A leucine on a loop of ThiS, the thiamine biosynthesis protein from Actinomycetota, sits among acidic neighbours, and both chains of the starting antibody Fv close around it. The structures and outcomes here are all computed: a prediction ranks each candidate, and nothing is measured.

The target: MIVVVNERRVEVEEQTTVAALLQSLGFPDRGIAVALDLAVLPRSDWATELSEGDRLEVVTAVQGG

The starting Fv: VH: EVQLVQSGAEVKKPGASVKVSCKASGYTFTSYSIHWVRQAPGQGLEWIGYISIRLDKTTYARKFQGRVTMTADTSTSTVYMELSSLRSEDTAVYYCARNLSKEYTALLYWGQGTLVTVSS VL: DVQVTQSPSSLSASVGDRVTITCRSSQSSGLNILTSPPSWYLHKPGKAPQLLIYEGSNRLSGVPDRFSGSGSGTDFTLTISSLQPEDFATYYCQQLLFTIFTFGQGTKVEIK

A model of the two together, with the target as the first chain:
Amino acid sequence: MIVVVNERRVEVEEQTTVAALLQSLGFPDRGIAVALDLAVLPRSDWATELSEGDRLEVVTAVQGG
Amino acid sequence: EVQLVQSGAEVKKPGASVKVSCKASGYTFTSYSIHWVRQAPGQGLEWIGYISIRLDKTTYARKFQGRVTMTADTSTSTVYMELSSLRSEDTAVYYCARNLSKEYTALLYWGQGTLVTVSS
Amino acid sequence: DVQVTQSPSSLSASVGDRVTITCRSSQSSGLNILTSPPSWYLHKPGKAPQLLIYEGSNRLSGVPDRFSGSGSGTDFTLTISSLQPEDFATYYCQQLLFTIFTFGQGTKVEIK
Repeated sequence: MIVVVNERRVEVEEQTTVAALLQSLGFPDRGIAVALDLAVLPRSDWATELSEGDRLEVVTAVQGG
Repeated sequence: EVQLVQSGAEVKKPGASVKVSCKASGYTFTSYSIHWVRQAPGQGLEWIGYISIRLDKTTYARKFQGRVTMTADTSTSTVYMELSSLRSEDTAVYYCARNLSKEYTALLYWGQGTLVTVSS
Repeated sequence: DVQVTQSPSSLSASVGDRVTITCRSSQSSGLNILTSPPSWYLHKPGKAPQLLIYEGSNRLSGVPDRFSGSGSGTDFTLTISSLQPEDFATYYCQQLLFTIFTFGQGTKVEIK
């Protein structure tokens, strides 16, 4: 299935979780903010399974703006 | 046919709350998010926030954080927006709107608008 | 924080004129975020806003081809190649930054 990560189309297997996708793309597990379909997704919810066409936004939380 | 039908106009006193409903039809209610946007007289469009019904999660604009609550009732396919501690500057037409698709977040379908008037 | 500024705030034009409206975003956030290409809306008094363009340049089905979107980075443009009587309205760009939607202040297009 196809999902969108930071404006890029990414092919993933069915039942792929947000956590698995982040790991496969090499994102760190700290210092990032994640949104799924515009909803902020706290780390405790990263076991959420992706669906076809889901939009994932990942941003790096850097110090001092 | 996708439709968003909103509740009728409201007149409120400062300090009160208002709850506007948005009934959706013509699509799978849980598959899309509902946004709320308002326009005060003589002002531009202002985004208030949205609810992801599938994820049961909300995001609010900073200006409204602490005063707005959005909820959904899947049994009636209805979204509610409640705005508390009303002030005269909250007088506006309030719209609900649905995103185009999961991939494209632009607001394609709009309710007819609900006028909320806040006056002493 | 992200600011979205449209130019001009208003303009007067005649039927048949070419109209250009710009949308510029700026951010001072500590997050390393890029803005998405904007969506463009037409809004007339007493009616709901109408989506014209999404993701910078994609014209919604049924929108006349006289409307086009272009641009990149932080600067984007809506162009109406030949203004028609029904095009006198207020136009809004809307940006997405992470989870936050921000509308520009609007551009009122009035008959000269």

Numbering is sequential along each chain. Antibody residues are marked heavy-chain or light-chain; unmarked residues, such as that leucine, Leu38, belong to the target. Each candidate is made from the best design so far, the incumbent, and compared with it.

What happens when heavy-chain p.Ser33Gly and p.Glu103Ser shorten two side chains? The CDR-H1 serine grazes Asp37, while the CDR-H3 glutamate rests on Val4 and forms a salt bridge with Arg9.

Result: Predicted binding is improved, and this candidate becomes the incumbent. Neither new residue holds a steady contact, but heavy-chain Tyr104 now meets Arg55. Smaller side chains may let the loops settle differently, though neither change can be credited alone.

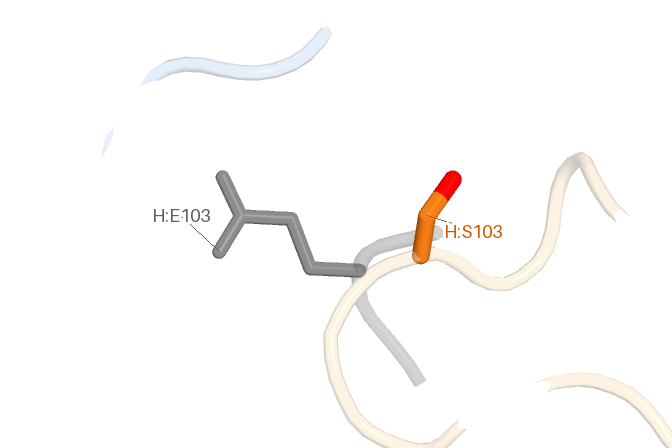
Heavy-chain p.Glu103Ser is shown with the old binder laid onto the new pose, old side chain gray and new orange; target residues, blue elsewhere, are too distant to appear. Throughout, dashed lines are the polar contacts of just the one model drawn; the description keeps to bonds found in a majority of the models.

How do heavy-chain p.Thr59Arg and light-chain p.Phe98Val fare together? The CDR-H2 threonine hydrogen-bonds to the Leu38 backbone, and the CDR-L3 phenylalanine covers a largely hydrophobic patch including Ala33, Val34, Ala35 and Val59.

Result: Predicted binding is greatly reduced, so the incumbent stays. The candidate cannot be placed reliably on the target. Lost hydrophobic cover, crowding by arginine, or both could be responsible.

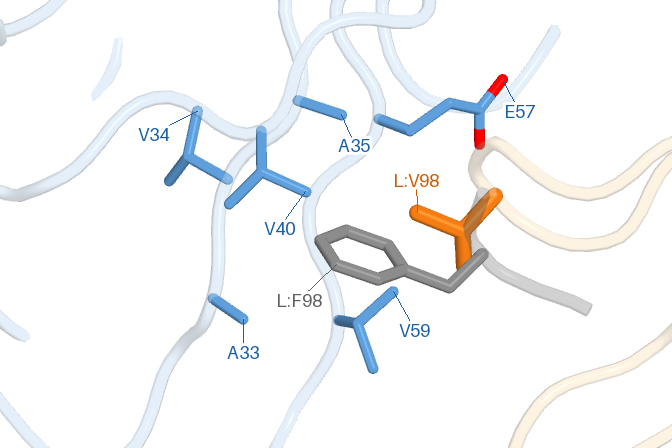
Light-chain p.Phe98Val is shown with Ala33, Val34, Ala35, Val40, Glu57 and Val59.

What does heavy-chain p.Arg54Lys do in CDR-H2, where the arginine forms salt bridges with Asp37 and Asp54?

Result: Predicted binding is essentially unchanged, and arginine is retained. Lysine keeps the bridge to Asp54, suggesting that the one to Asp37 adds little.

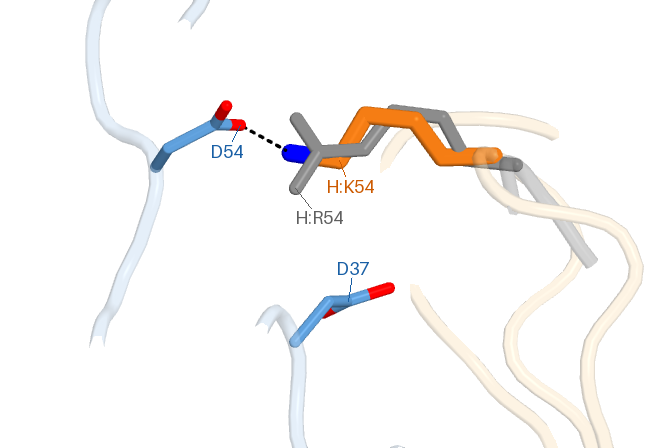
Heavy-chain p.Arg54Lys is shown with Asp37 and Asp54.

In CDR-L1, light-chain Asn32 only brushes Val59 and Thr60. What follows from removing its side chain with p.Asn32Gly?

Result: The candidate is predicted to bind about as tightly and is set aside. Glycine just grazes Val62, so the asparagine side chain seems to contribute little in this pose.

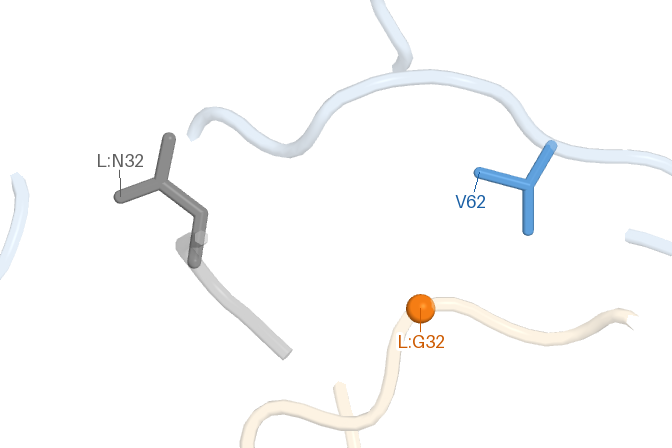
Light-chain p.Asn32Gly is shown near Val62, with the old binder laid onto the new pose.

What about light-chain p.Asn32Leu and p.Phe98Trp, which replace that lightly touching asparagine and enlarge the ring over the hydrophobic patch?

Result: With predicted binding unchanged, neither is kept. Leucine skims Val59, and tryptophan covers the same patch, including Val40. There appears to be room for a larger aromatic ring.

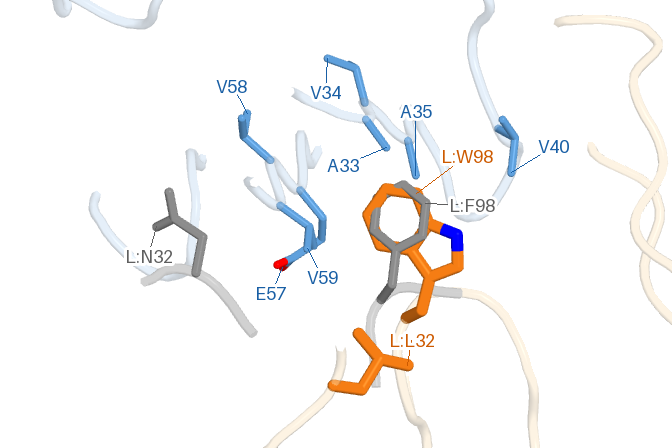
Light-chain p.Phe98Trp and p.Asn32Leu are shown with Ala33, Val34, Ala35, Val40, Glu57 and Val59.

What is the effect of light-chain p.Ile33Arg and p.Phe101Arg? The CDR-L1 isoleucine hardly reaches Val59, while the CDR-L3 phenylalanine leans on Leu38.

Result: This candidate is predicted to bind far more tightly and becomes the incumbent. Light-chain Arg33 lies against Asn6 and Val59 and forms salt bridges with Glu7 and Glu57, whereas light-chain Arg101 only grazes Leu38. Heavy-chain Ser103 gains backbone hydrogen bonds with Gly53 and Arg55. Charge pairing is a plausible contributor, but the two changes are not separated.

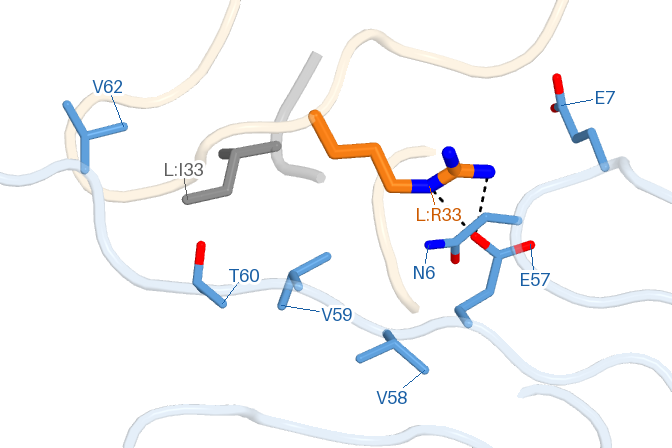
Light-chain p.Ile33Arg is shown with Asn6, Glu7, Glu57, Val59 and their neighbours.

Heavy-chain Ser103 now bonds with Gly53 and Arg55, and light-chain Asn32 with Thr60. How does the design respond to heavy-chain p.Ser103Asp with light-chain p.Asn32Tyr?

Result: Predicted binding is reduced, and both are dropped. Aspartate keeps only the bond to Arg55, tyrosine rests on Val59 without bonding to Thr60, and light-chain Gly30 loses its backbone bond with Val62. Disrupted backbone pairing in either loop could explain the decline.

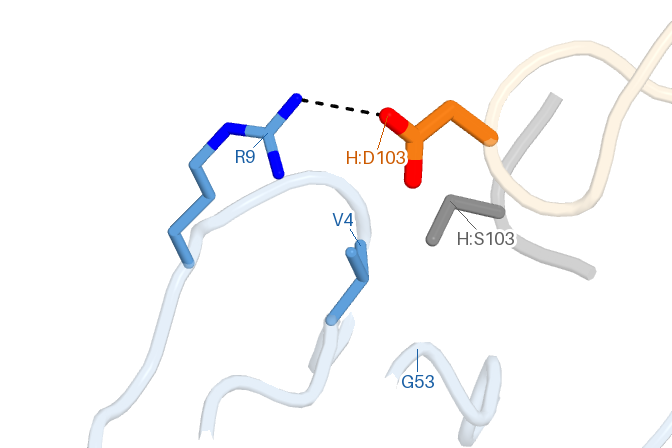
Heavy-chain p.Ser103Asp is shown with Val4, Arg9 and Gly53.

What happens when light-chain p.Phe98Met replaces the ring on the hydrophobic patch with a flexible nonpolar chain?

Result: The candidate is predicted to bind more weakly, so phenylalanine stays. Methionine reaches Ala33, Val34, Ala35 and Val59 but misses Val40 and Glu57, and light-chain Glu55 loses a salt bridge with Arg55. A broad ring probably covers this surface better.

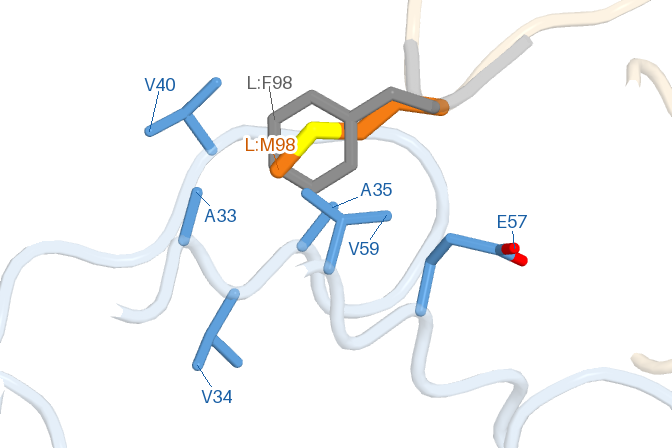
Light-chain p.Phe98Met is shown with Ala33, Val34, Ala35, Val40, Glu57 and Val59.

How does heavy-chain p.Arg54Lys combine with light-chain p.Arg33Glu? The first arginine engages Asp54 and the Glu49 backbone; the second pairs with Glu7 and Glu57.

Result: Predicted binding is sharply reduced, and the incumbent stands. Lysine still pairs with Asp54, but the glutamate finds no steady partner, and CDR-L1 loses backbone bonds with Thr60 and Val62. Since lysine is tolerated in an earlier incumbent, repulsion between glutamates is the likelier cause.

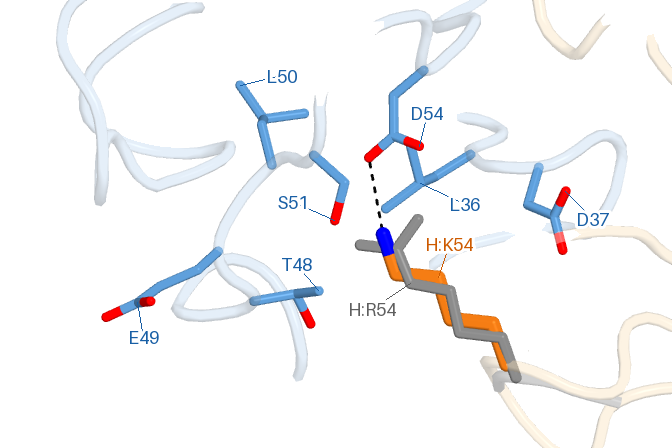
Heavy-chain p.Arg54Lys is shown with Asp37, Glu49, Asp54 and their neighbours.

What does heavy-chain p.Thr105Pro do in CDR-H3, where threonine sits against Leu38 and Arg55?

Result: Predicted binding is improved, and proline is carried forward. It touches the same residues, so contacts do not explain the gain. Its ring restricts the backbone and may steady the loop.

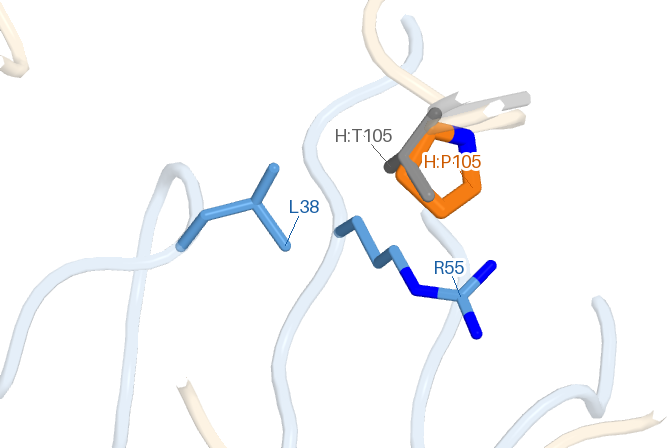
Heavy-chain p.Thr105Pro is shown with Leu38 and Arg55.

Heavy-chain Leu55 in CDR-H2 rests on Leu36. What comes of making it aromatic with p.Leu55Phe?

Result: Predicted binding is unchanged, and leucine remains. The ring additionally reaches Asp37 and Thr48, but heavy-chain Lys57 loses its salt bridge with Asp45 and heavy-chain Pro105 leaves Leu38. Gains and losses may cancel.

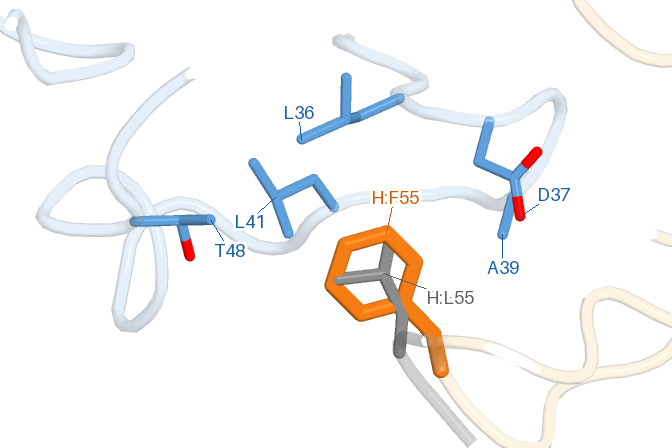
Heavy-chain p.Leu55Phe is shown with Leu36, Asp37, Ala39, Leu41 and Thr48.

What about heavy-chain p.Asn99Gly with light-chain p.Arg33His? The CDR-H3 asparagine brushes Leu38, and the arginine bridges Glu7 and Glu57.

Result: The candidate is predicted to bind about as tightly as the incumbent, which stays. Neither new residue makes steady contact, while heavy-chain Arg54 gains Asp37 and heavy-chain Lys102 gains Glu52 and Asp54. These may compensate; in any case, the light-chain arginine's salt bridges appear dispensable in this combination.

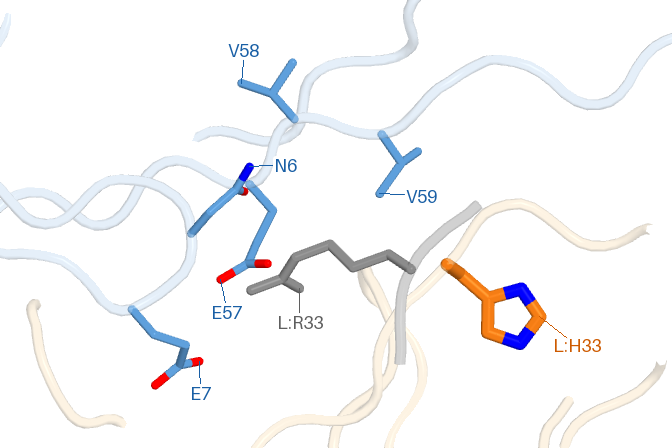
Light-chain p.Arg33His is shown with Asn6, Glu7, Glu57, Val58 and Val59.

Heavy-chain Tyr50 in CDR-H2 lies against Asp37 and Leu38, hydrogen-bonding to the aspartate's side chain and backbone. How does p.Tyr50Met compare?

Result: Predicted binding is reduced, and tyrosine is kept. Methionine preserves only the Leu38 contact. It has no hydroxyl to offer Asp37, which probably accounts for the loss.

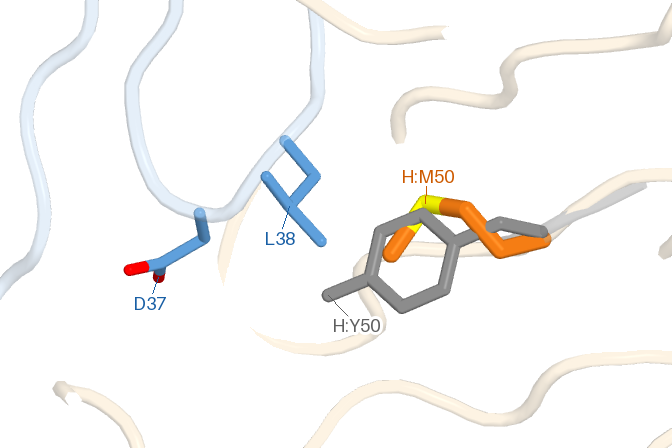
Heavy-chain p.Tyr50Met is shown with Asp37 and Leu38.

Nearby, heavy-chain Ser52 also hydrogen-bonds to Asp37. What follows from p.Ser52Asp?

Result: The candidate is predicted to bind far more weakly and is discarded. The new carboxylate sits close to Asp37, and heavy-chain Tyr50 loses its bond to that side chain. Repulsion in place of hydrogen bonding likely outweighs the salt bridges gained elsewhere.

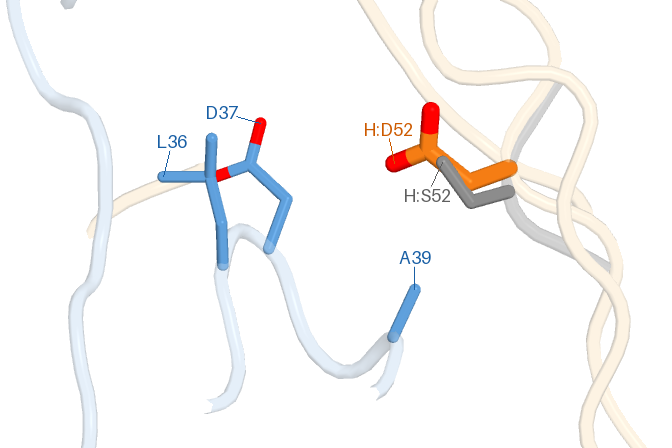
Heavy-chain p.Ser52Asp is shown with Leu36, Asp37 and Ala39.

How do heavy-chain p.Gly33Lys and p.Ser103Glu fare? The glycine scarcely meets Asp37, while the serine bonds with Gly53 and Arg55.

Result: Predicted binding is greatly reduced, leaving the incumbent in place. No dependable pose emerges from which to read contacts. Long, charged side chains may fit poorly at one or both positions, consistent with the first candidate.

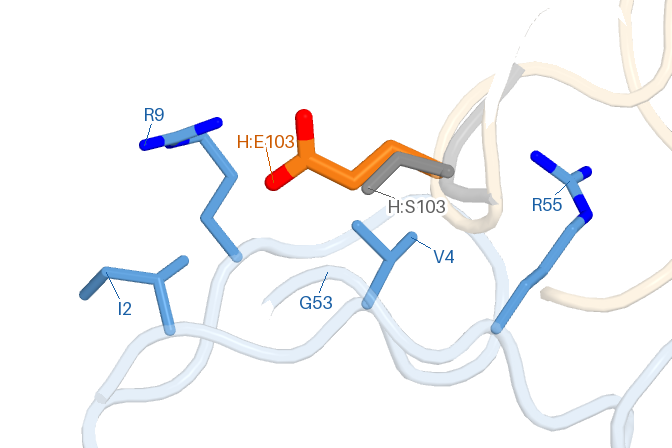
Heavy-chain p.Ser103Glu, laid onto the incumbent's pose, is shown with Ile2, Val4, Arg9, Gly53 and Arg55.

What happens with heavy-chain p.Leu55Tyr and light-chain p.Leu31Arg? The first leucine touches Leu36, and the second, in CDR-L1, touches Val59.

Result: Predicted binding is reduced, and both leucines stay. Tyrosine makes wider contact and hydrogen-bonds to Ser51 and Asp54, but heavy-chain Arg54 loses Asp54 and Glu49, and the new arginine has no steady partner. Competition for Asp54 or lost packing at Val59 could be the cost.

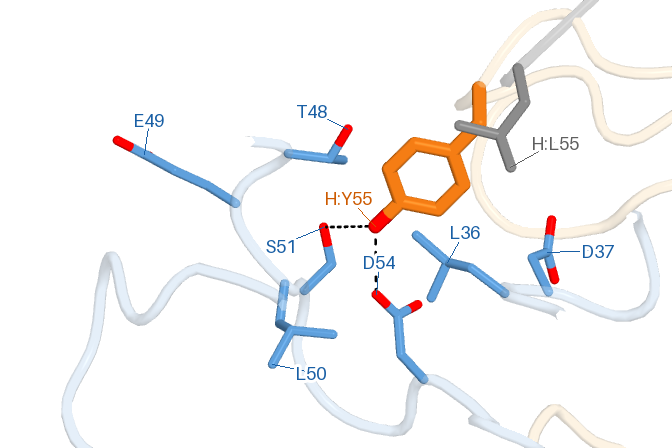
Heavy-chain p.Leu55Tyr is shown with Leu36, Asp37, Thr48, Ser51, Asp54 and their neighbours.

What do heavy-chain p.Arg54His and p.Lys57Tyr do to CDR-H2? The arginine holds Asp54 and the Glu49 backbone, while the lysine lies on Ala39 and pairs with Asp45.

Result: The candidate is predicted to bind much more weakly and is not kept. Histidine makes no steady contact; tyrosine rests on Ala39 and Pro42 and hydrogen-bonds to Asp45. Losing positive charge beside these acids is the probable cause, though each change's share is unknown.

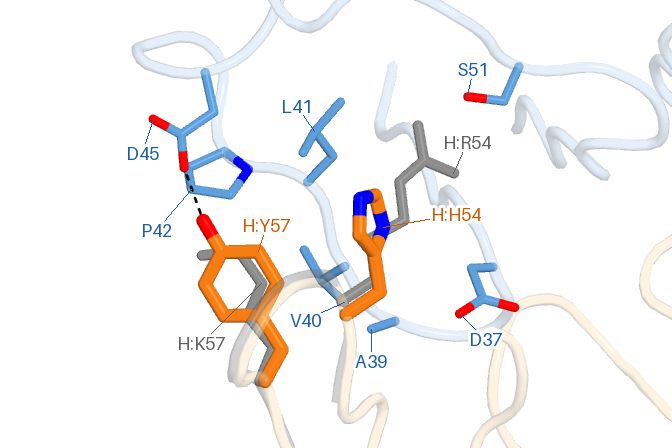
Heavy-chain p.Arg54His and p.Lys57Tyr are shown with Asp37, Ala39, Pro42, Asp45, Ser51 and their neighbours.

The best design overall carries heavy-chain p.Ser33Gly, p.Glu103Ser and p.Thr105Pro with light-chain p.Ile33Arg and p.Phe101Arg. It is predicted to bind far more tightly than the start, with a confidently modelled interface.

Its sequence: VH: EVQLVQSGAEVKKPGASVKVSCKASGYTFTSYGIHWVRQAPGQGLEWIGYISIRLDKTTYARKFQGRVTMTADTSTSTVYMELSSLRSEDTAVYYCARNLSKSYPALLYWGQGTLVTVSS VL: DVQVTQSPSSLSASVGDRVTITCRSSQSSGLNRLTSPPSWYLHKPGKAPQLLIYEGSNRLSGVPDRFSGSGSGTDFTLTISSLQPEDFATYYCQQLLFTIRTFGQGTKVEIK

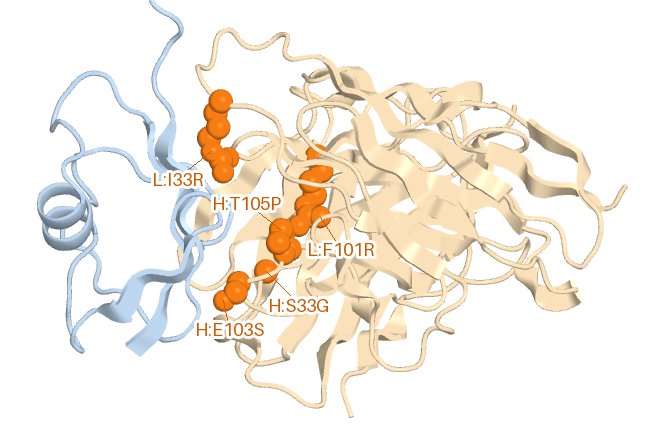
The final complex is shown with the target pale blue, the binder pale orange and side chains that differ from the start as orange spheres.

Against this target, the predictions favor an aromatic ring at light-chain 98 over the patch around Ala35 and Val59, and neutral hydrogen-bond donors, heavy-chain Tyr50 and Ser52, at Asp37. In CDR-H3 they favor heavy-chain Pro105 against Leu38 and Arg55. Small residues at heavy-chain 33 and 103 also fare well, though the evidence comes only from paired changes.

The predictions generally favor positive charge facing the target's acids: heavy-chain 54 at Asp54, heavy-chain 57 at Asp45, and light-chain 33 at Glu7 and Glu57, although histidine is tolerated there in one pairing. They disfavor an acid at heavy-chain 52, probably also at light-chain 33 and heavy-chain 103, and the loss of the ring at heavy-chain 50 or light-chain 98. Extra bulk at heavy-chain 55 brings no predicted gain, and the favored design keeps its backbone pairing with Gly53, Thr60 and Val62.